The binder covers a broad, mostly helical face of an AcrR family transcriptional regulator from Eubacteriales, where leucine, isoleucine, methionine and aromatic side chains lie among charged ones. All structures and binding effects described here come from computational prediction, with none measured at the bench.

Target sequence: MDLQKHHKATFDNISQEKRERIINAATNEFALKGFENANINNIAKKADVSVGSLYKYFENKQDLFLTIIHYSIASMEELLNTLLLSDEDILLKAEKIIRTIQKSSKENVLLLKLYNLMTSENNPRFASQFAYEMESMTARIYRLAIEQGKKNGDVREDIDSAFAAYLLDSIFMNLQFSYACEYYTERMKIYTGNGTPENDDFVVEQCLKFIKSALKK

Starting binder: MLSSKEAKKIMKQIQRLIEAALVEFVKRRQKSADDDDDDDDDDDEFFEELARLAFKLFKYYQLLAVLMDDDDDDDDDDDDRLSFVARVEKR

Predicted structure:
Amino acid sequence: MDLQKHHKATFDNISQEKRERIINAATNEFALKGFENANINNIAKKADVSVGSLYKYFENKQDLFLTIIHYSIASMEELLNTLLLSDEDILLKAEKIIRTIQKSSKENVLLLKLYNLMTSENNPRFASQFAYEMESMTARIYRLAIEQGKKNGDVREDIDSAFAAYLLDSIFMNLQFSYACEYYTERMKIYTGNGTPENDDFVVEQCLKFIKSALKK
Amino acid sequence: MLSSKEAKKIMKQIQRLIEAALVEFVKRRQKSADDDDDDDDDDDEFFEELARLAFKLFKYYQLLAVLMDDDDDDDDDDDDRLSFVARVEKR
Repeated sequence: MDLQKHHKATFDNISQEKRERIINAATNEFALKGFENANINNIAKKADVSVGSLYKYFENKQDLFLTIIHYSIASMEELLNTLLLSDEDILLKAEKIIRTIQKSSKENVLLLKLYNLMTSENNPRFASQFAYEMESMTARIYRLAIEQGKKNGDVREDIDSAFAAYLLDSIFMNLQFSYACEYYTERMKIYTGNGTPENDDFVVEQCLKFIKSALKK
Repeated sequence: MLSSKEAKKIMKQIQRLIEAALVEFVKRRQKSADDDDDDDDDDDEFFEELARLAFKLFKYYQLLAVLMDDDDDDDDDDDDRLSFVARVEKR
């Protein structure tokens, strides 16, 4: 796991209450001002700590920013690991995922273009160093959802759960890029017609028909 | 327990923070391409780490659809105030 710490050891020794004040004040300052204009003096004031104390905890503004992001991500990972799988039918789960993809991909075009670039053959270091960290939780949760579906009589028994999860994620990734990256959008239009990227319900319907035939018992 | 709606809201807010930083980084890279006096390797590592963290959050956002029941409400956005860490650290 690449769980690099960006804070100084002194930050590990303060009270949880003081840590929360610092993280919340920093998060709010970055959200209000953006990264470049965020001010360490304002963060210290809002957190009710001295500026000298912040520099005892963090080398610079970049390290502080990465610390609050990593702290938030680690907390979210813990939450996701404690959440129970929904009891819903596999097709209802798939519909929710597809509709989430449609909304979130259109809202995060820059991020998806960066993801496409960073995972390309022009950046092979990304795969060797980070692919497991990036993909392992999704792979596990999708596999477990398919296994639950088999147990409930909802999903066919004769398909490997891990490989089915891989195929489903491949569909979802392609949809993500189709809503955000111009080459993939044009590819979708070539296959399915010029109106498809603007017809979310058609995409959901057709994906679910395909998934139903592939997975349902 | 943190709800799917609260988790989505917090993830969106963190994602917006990262995206804003990435936009500012891209602007600096365009300026740095005109100069030859910068230490771009540290900025590249910072940029790559932010993008990686944003991708994790984007993927985690989708996982909520598998992990949560039908009673989710997913159209709430535009909250400028974050109390994410305090709520999530209660574990």

Substitutions always refer to the binder. Each design is built on and compared with the template, the best design up to that point.

## Positions 21 and 82

How does binding shift, if at all, with p.Ala21Ser + p.Leu82Ser? The prediction shifts downward. Binder Ala21 nestles against target Phe35 and Phe65, whereas serine only grazes Phe35, and the binder repositions. A hydroxyl may suit this aromatic patch poorly, although position 82, which has no lasting target contact, changes too.

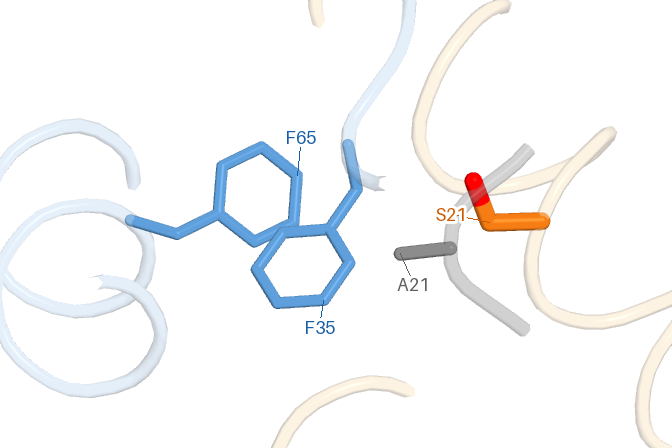
The p.Ala21Ser site beside target Phe35 and Phe65, with the old side chain gray, the new one orange and target residues blue. Each close-up shows one of several predicted models, with close polar atoms joined by dashes; the description keeps to bonds found in a majority of the models.

## Positions 52 and 69

Suppose we introduce p.Arg52Glu + p.Asp69His: what happens? Predicted binding stays put. Binder residue 52 loses its salt bridge to target Glu133 but still lies against Phe130 and Met134, while the new His69 hydrogen-bonds to target Lys96. Loss and gain may cancel. We keep the original template.

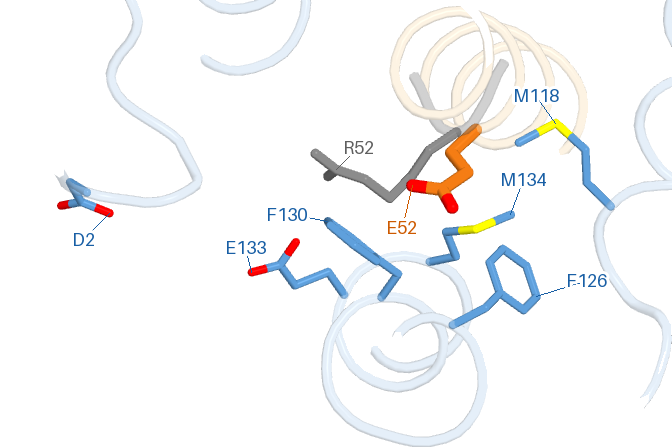
The p.Arg52Glu site with target Met118, Phe130, Glu133 and Met134.

## Positions 15, 46, 48 and 86

Is the binder improved by p.Gln15Tyr + p.Phe46Pro + p.Glu48Lys + p.Ala86Leu? It appears not; predicted binding worsens. Binder Phe46 rests on target Phe35, Gln62, Phe65 and Leu66, and proline holds none of them. Losing that ring, and perhaps disturbing the helix, plausibly outweighs the new hydrogen bond from binder Tyr15 to target Glu107.

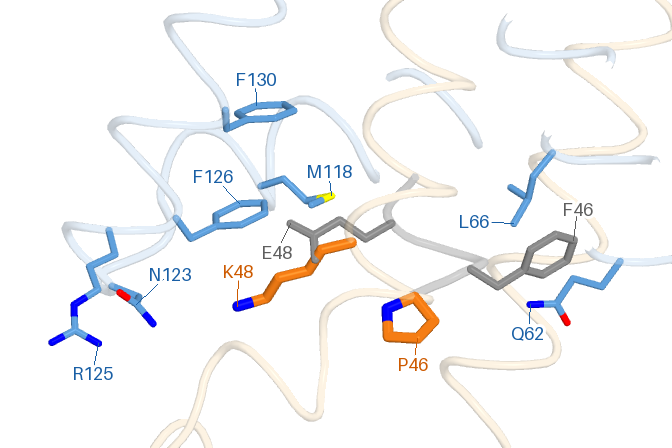
The p.Phe46Pro + p.Glu48Lys sites with target Gln62, Leu66, Met118 and Phe126.

## Positions 1 and 63

Which way does p.Met1Gln + p.Leu63Ile move binding? In the model, it hardly moves, so the template stays. Like leucine, binder Ile63 meets target Thr138, Ile141 and Tyr142, exchanging Met137 for Leu80. This greasy site seems to accept either shape. Binder residue 1 has little contact to lose.

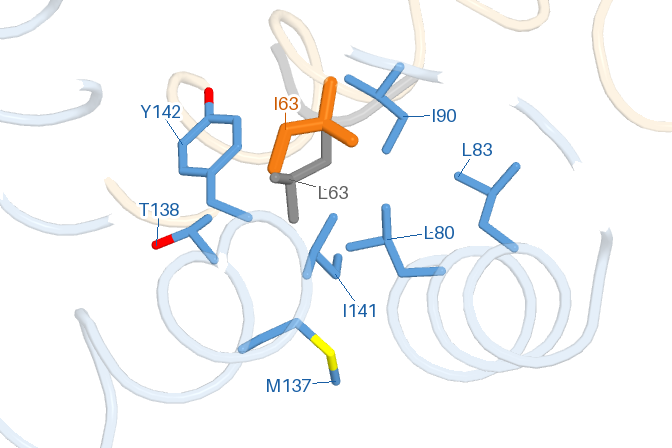
The p.Leu63Ile site with target Leu80, Met137, Thr138, Ile141 and Tyr142.

## Positions 11, 60, 68 and 88

What follows from p.Met11Ala + p.Tyr60Ala + p.Met68Ile + p.Val88Leu? Computed binding decreases. Binder Tyr60 both hydrogen-bonds to target Glu77 and covers Leu80, and alanine does neither. Binder residues 11 and 68 also let go of target Met76 and Leu83, respectively, and the pose moves. The cost is probably shared.

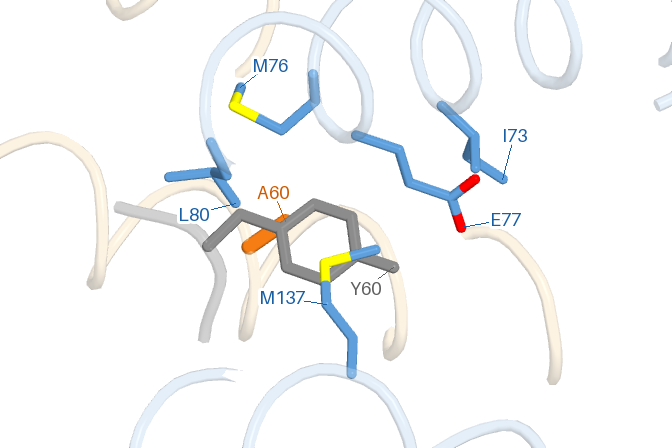
The p.Tyr60Ala site with target Met76, Glu77, Leu80 and Met137.

## Positions 7, 56, 69 and 72

Does p.Ala7Leu + p.Lys56Arg + p.Asp69Tyr + p.Asp72Ala improve the binder? By prediction it does, and this design becomes the template. The binder settles differently, its residue 7 moving from target Met76 to Leu79. Binder Arg56 forms salt bridges with target Asp2 and Glu133, where lysine paired with Glu77 and Glu133. Binder Tyr69 lies against target Lys96 and Arg99, which aspartate scarcely reached, perhaps using their long carbon stems as a seat for its ring. Binder residue 72 makes no steady contact. No single substitution can claim the gain.

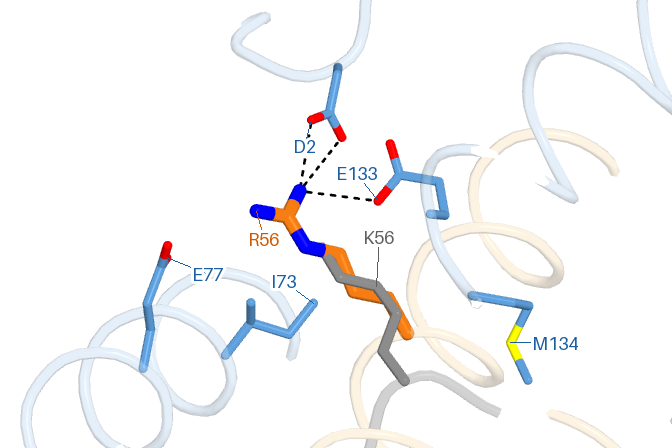
The p.Lys56Arg site with target Asp2, Ile73, Glu77 and Glu133.

## Positions 19, 21, 52 and 58

How does binding respond to p.Glu19Asn + p.Ala21Gly + p.Arg52Lys + p.Phe58Trp? The prediction shifts sharply downward. Binder Trp58 keeps phenylalanine's contacts with target Asn108, Leu111 and Leu112 and adds a hydrogen bond to Gln176, which hardly explains a loss. However, binder Gly21 nearly leaves target Phe65 and may loosen its helix, while binder Lys52 lacks arginine's salt bridge to target Glu133.

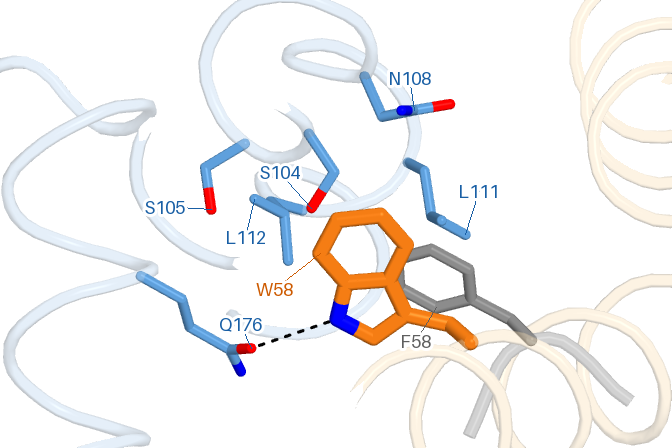
The p.Phe58Trp site with target Ser104, Asn108, Leu111, Leu112 and Gln176.

## Positions 13 and 74

If we introduce p.Gln13Met + p.Asp74Asn, what happens? Modelled binding holds steady, and neither is retained. Binder residue 13 extends its reach from target Thr27 to Asn28 and Ala31, while binder residue 74 loses a faint touch with target Lys103. Extra contact need not bring a predicted benefit.

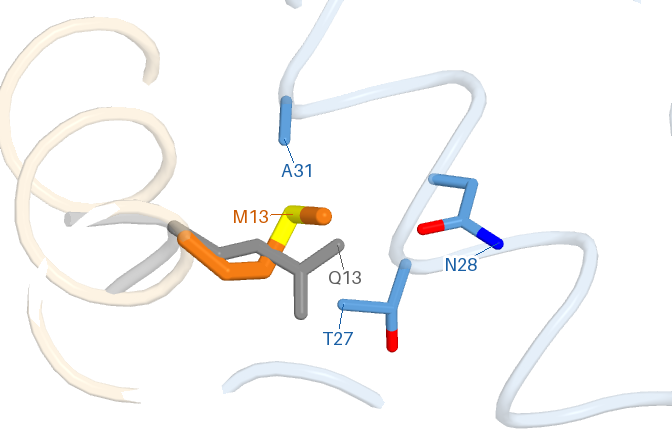
The p.Gln13Met site with target Thr27, Asn28 and Ala31.

## Positions 26 and 56

Is p.Val26Thr + p.Arg56Gly an improvement? It appears not; computed binding weakens. Binder residue 26 brushes target Leu114 either way. Glycine at binder position 56, though, gives up the salt bridges to target Asp2 and Glu133 and the packing against Ile73, making it the likelier cause.

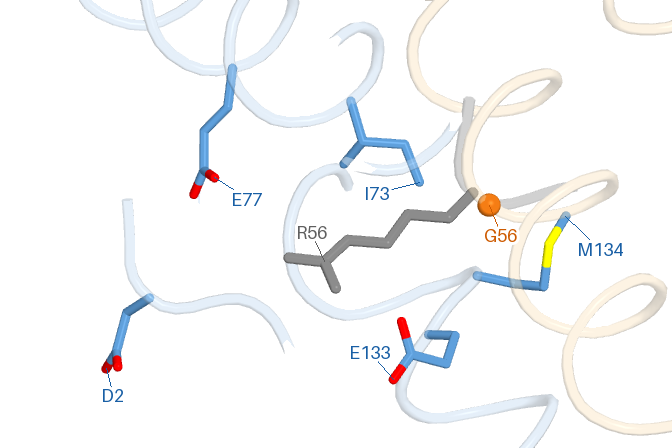
The p.Arg56Gly site with target Asp2, Ile73, Glu133 and Met134.

## Positions 21, 61, 63 and 64

Where does p.Ala21Leu + p.Tyr61Leu + p.Leu63Gly + p.Leu64Phe take binding? Far downward, in the prediction. Binder Leu63 sits among target Leu80, Met137 and Ile141, and glycine presumably leaves a hollow there. Binder residues 21 and 64 keep their partners, target Phe65 and the Met76, Leu79 and Leu80 cluster, but their added bulk may contribute to the altered pose.

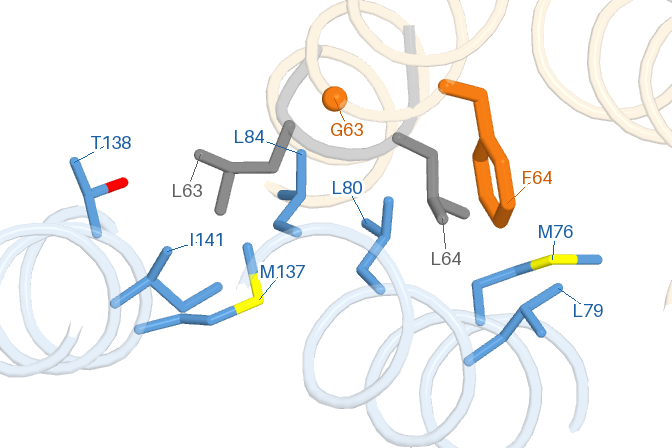
The p.Leu64Phe + p.Leu63Gly sites with target Met76, Leu79, Leu80, Met137 and Ile141.

## Positions 19, 22, 54 and 55

What happens with p.Glu19Asp + p.Leu22Ile + p.Ala54Tyr + p.Phe55Leu? Predicted binding decreases steeply. Binder residue 22 loses target Leu111, and binder Tyr54, despite its size, only skims target Phe65, Ile69 and Leu111. Binder Leu55 keeps most of phenylalanine's partners, including target Tyr115 and Phe130, but has no ring to offer them. Poorer fit is plausible, though the contacts do not account for so large a drop.

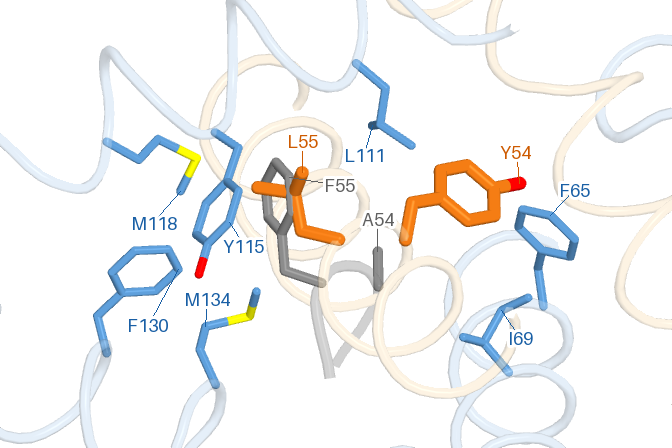
The p.Phe55Leu + p.Ala54Tyr sites with target Phe65, Ile69, Leu111, Tyr115 and Phe130.

## Positions 18, 22, 24 and 56

Does the binder gain from p.Ile18Val + p.Leu22His + p.Glu24Tyr + p.Arg56Ser? Apparently not; modelled binding worsens. Binder His22 adds a hydrogen bond to the backbone of target Leu110, and binder Tyr24 removes a like-charge pairing with target Glu36. Yet binder Ser56, like glycine earlier, forfeits both salt bridges, suggesting that this acidic patch prefers a long, positive side chain.

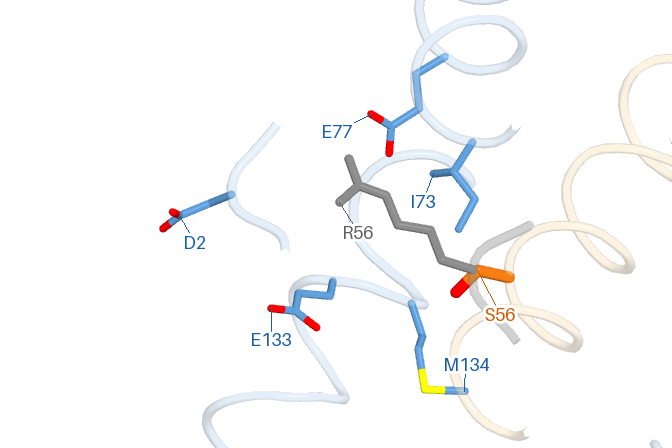
The p.Arg56Ser site with target Asp2, Ile73, Glu133 and Met134.

## Positions 52 and 54

How does binding shift, if at all, with p.Arg52Lys + p.Ala54Leu? The prediction shifts upward, and this design becomes the template. Binder Lys52 gives up arginine's salt bridge but lies along target Phe126, Gln129, Phe130 and Glu133, hydrogen-bonding to Gln129. Binder Leu54 reaches target Leu111, where alanine merely grazed Ile69, and may fill spare hydrophobic space. Lys52 also appeared in a much poorer design, so its benefit, if any, depends on its company.

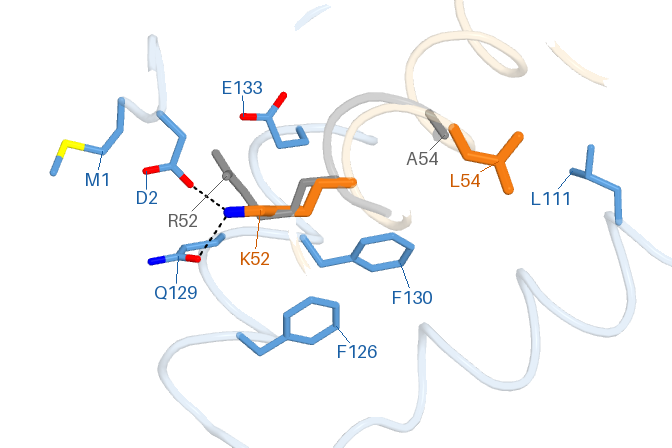
The p.Arg52Lys + p.Ala54Leu sites with target Leu111, Phe126, Gln129, Phe130 and Glu133.

## Positions 10 and 89

Suppose we add p.Ile10Met + p.Glu89Phe: what then? Computed binding stays about level, so the template stands. Neither original residue holds the target steadily. Binder Met10 now meets target Leu79, and binder Phe89 meets target Leu208 and Lys209, but these contacts may be too peripheral to matter.

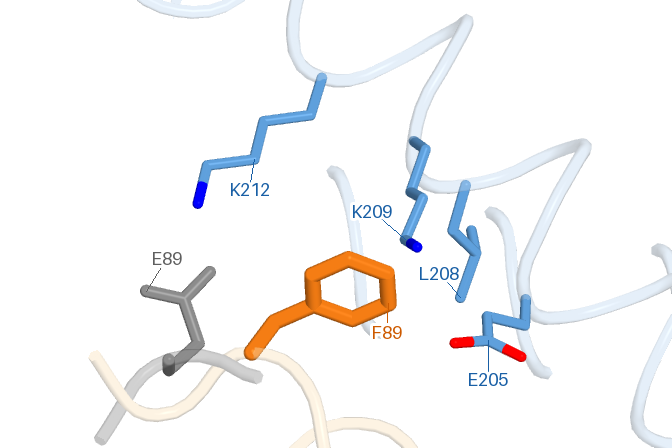
The p.Glu89Phe site with target Leu208 and Lys209, the old binder laid onto the new pose.

## Positions 17, 54, 63 and 84

Is the binder improved by p.Leu17Phe + p.Leu54Ile + p.Leu63His + p.Phe84Asp? It appears not; predicted binding is much weaker. Binder Phe17 adds target Thr27, Phe30 and Phe65 to leucine's partners, but binder Ile54, branching nearer the backbone, loses target Leu111. Binder His63 hydrogen-bonds to target Thr138 while leaving Leu80, placing a polar ring in greasy surroundings. Either loss could contribute.

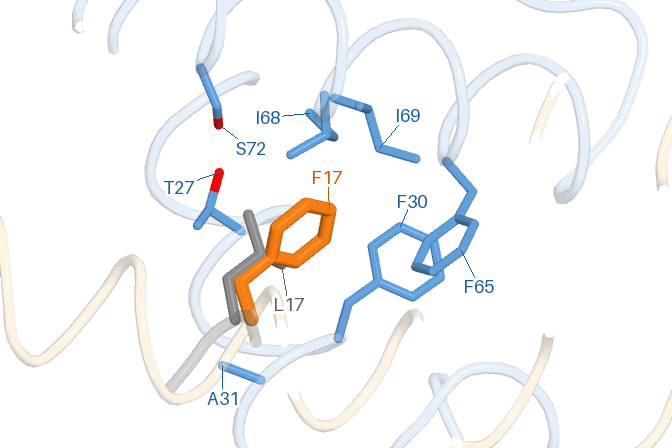
The p.Leu17Phe site with target Thr27, Phe30, Phe65, Ile68 and Ile69.

## Positions 15 and 57

Does binding move with p.Gln15Tyr + p.Leu57Ala? The prediction barely shifts, and the template is unchanged. Binder Ala57 keeps target Ile73 but releases Ile69 and Met76. Binder Tyr15 packs against and hydrogen-bonds to target Asn108, where glutamine had no stable partner, possibly offsetting that loss.

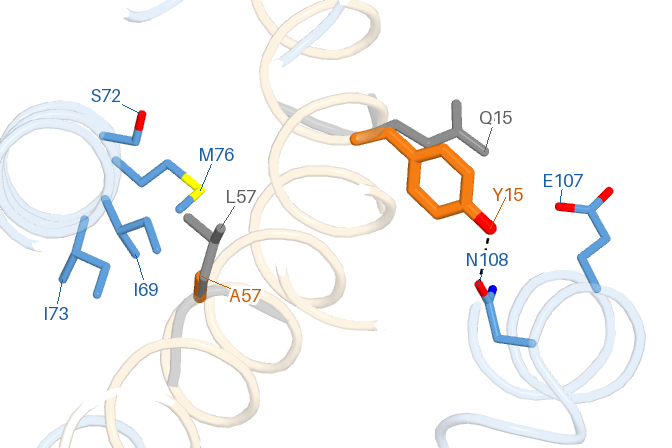
The p.Leu57Ala + p.Gln15Tyr sites with target Ile69, Ile73, Met76 and Asn108.

## What this target asks of a binder

The best design carries p.Ala7Leu + p.Arg52Lys + p.Ala54Leu + p.Lys56Arg + p.Asp69Tyr + p.Asp72Ala. Its predicted binding is far better than the starting binder's, and its interface is modelled with confidence.

Final binder: MLSSKELKKIMKQIQRLIEAALVEFVKRRQKSADDDDDDDDDDDEFFEELAKLLFRLFKYYQLLAVLMYDDADDDDDDDDRLSFVARVEKR

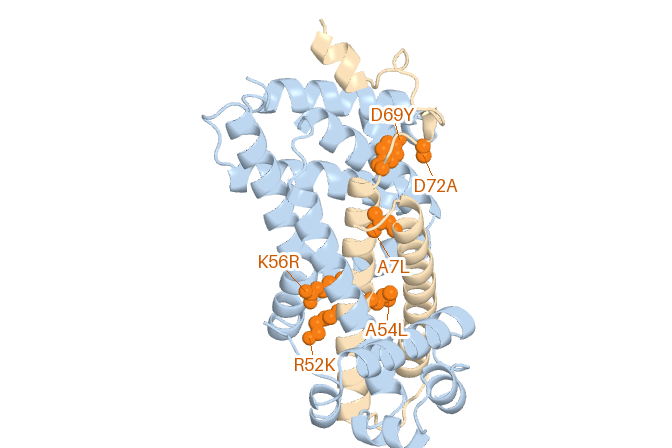
The whole final complex, with the target pale blue, the binder pale orange and side chains that differ from the start as orange spheres.

The predictions favor an interface carried mainly by the binder's second helix. They favor aromatic rings at binder position 46 against target Gln62 and Leu66, at 55 and 58 around target Leu111, and at 60 beside target Glu77 and Leu80. Leucine suits binder position 54, and leucine or isoleucine suits 63, near target Leu80 and Thr138. Among the polar contacts, they favor a long, positive side chain at 56 facing target Glu133, with lysine at 52 reaching target Gln129. On the flanks, the best design has Leu7 against target Leu79, Ala21 against target Phe65, and Tyr69 against target Lys96 and Arg99.

The poorer predictions warn against proline at binder position 46, short side chains at 56 or 60, glycine or histidine at 63, tyrosine or isoleucine at 54, and serine, glycine or leucine at 21. Each comes from a combination of substitutions, so these warnings remain inferences. Overall, the predictions favor a close hydrophobic fit in the center with matched charges beside it, and give little reward for extra contacts at the rim.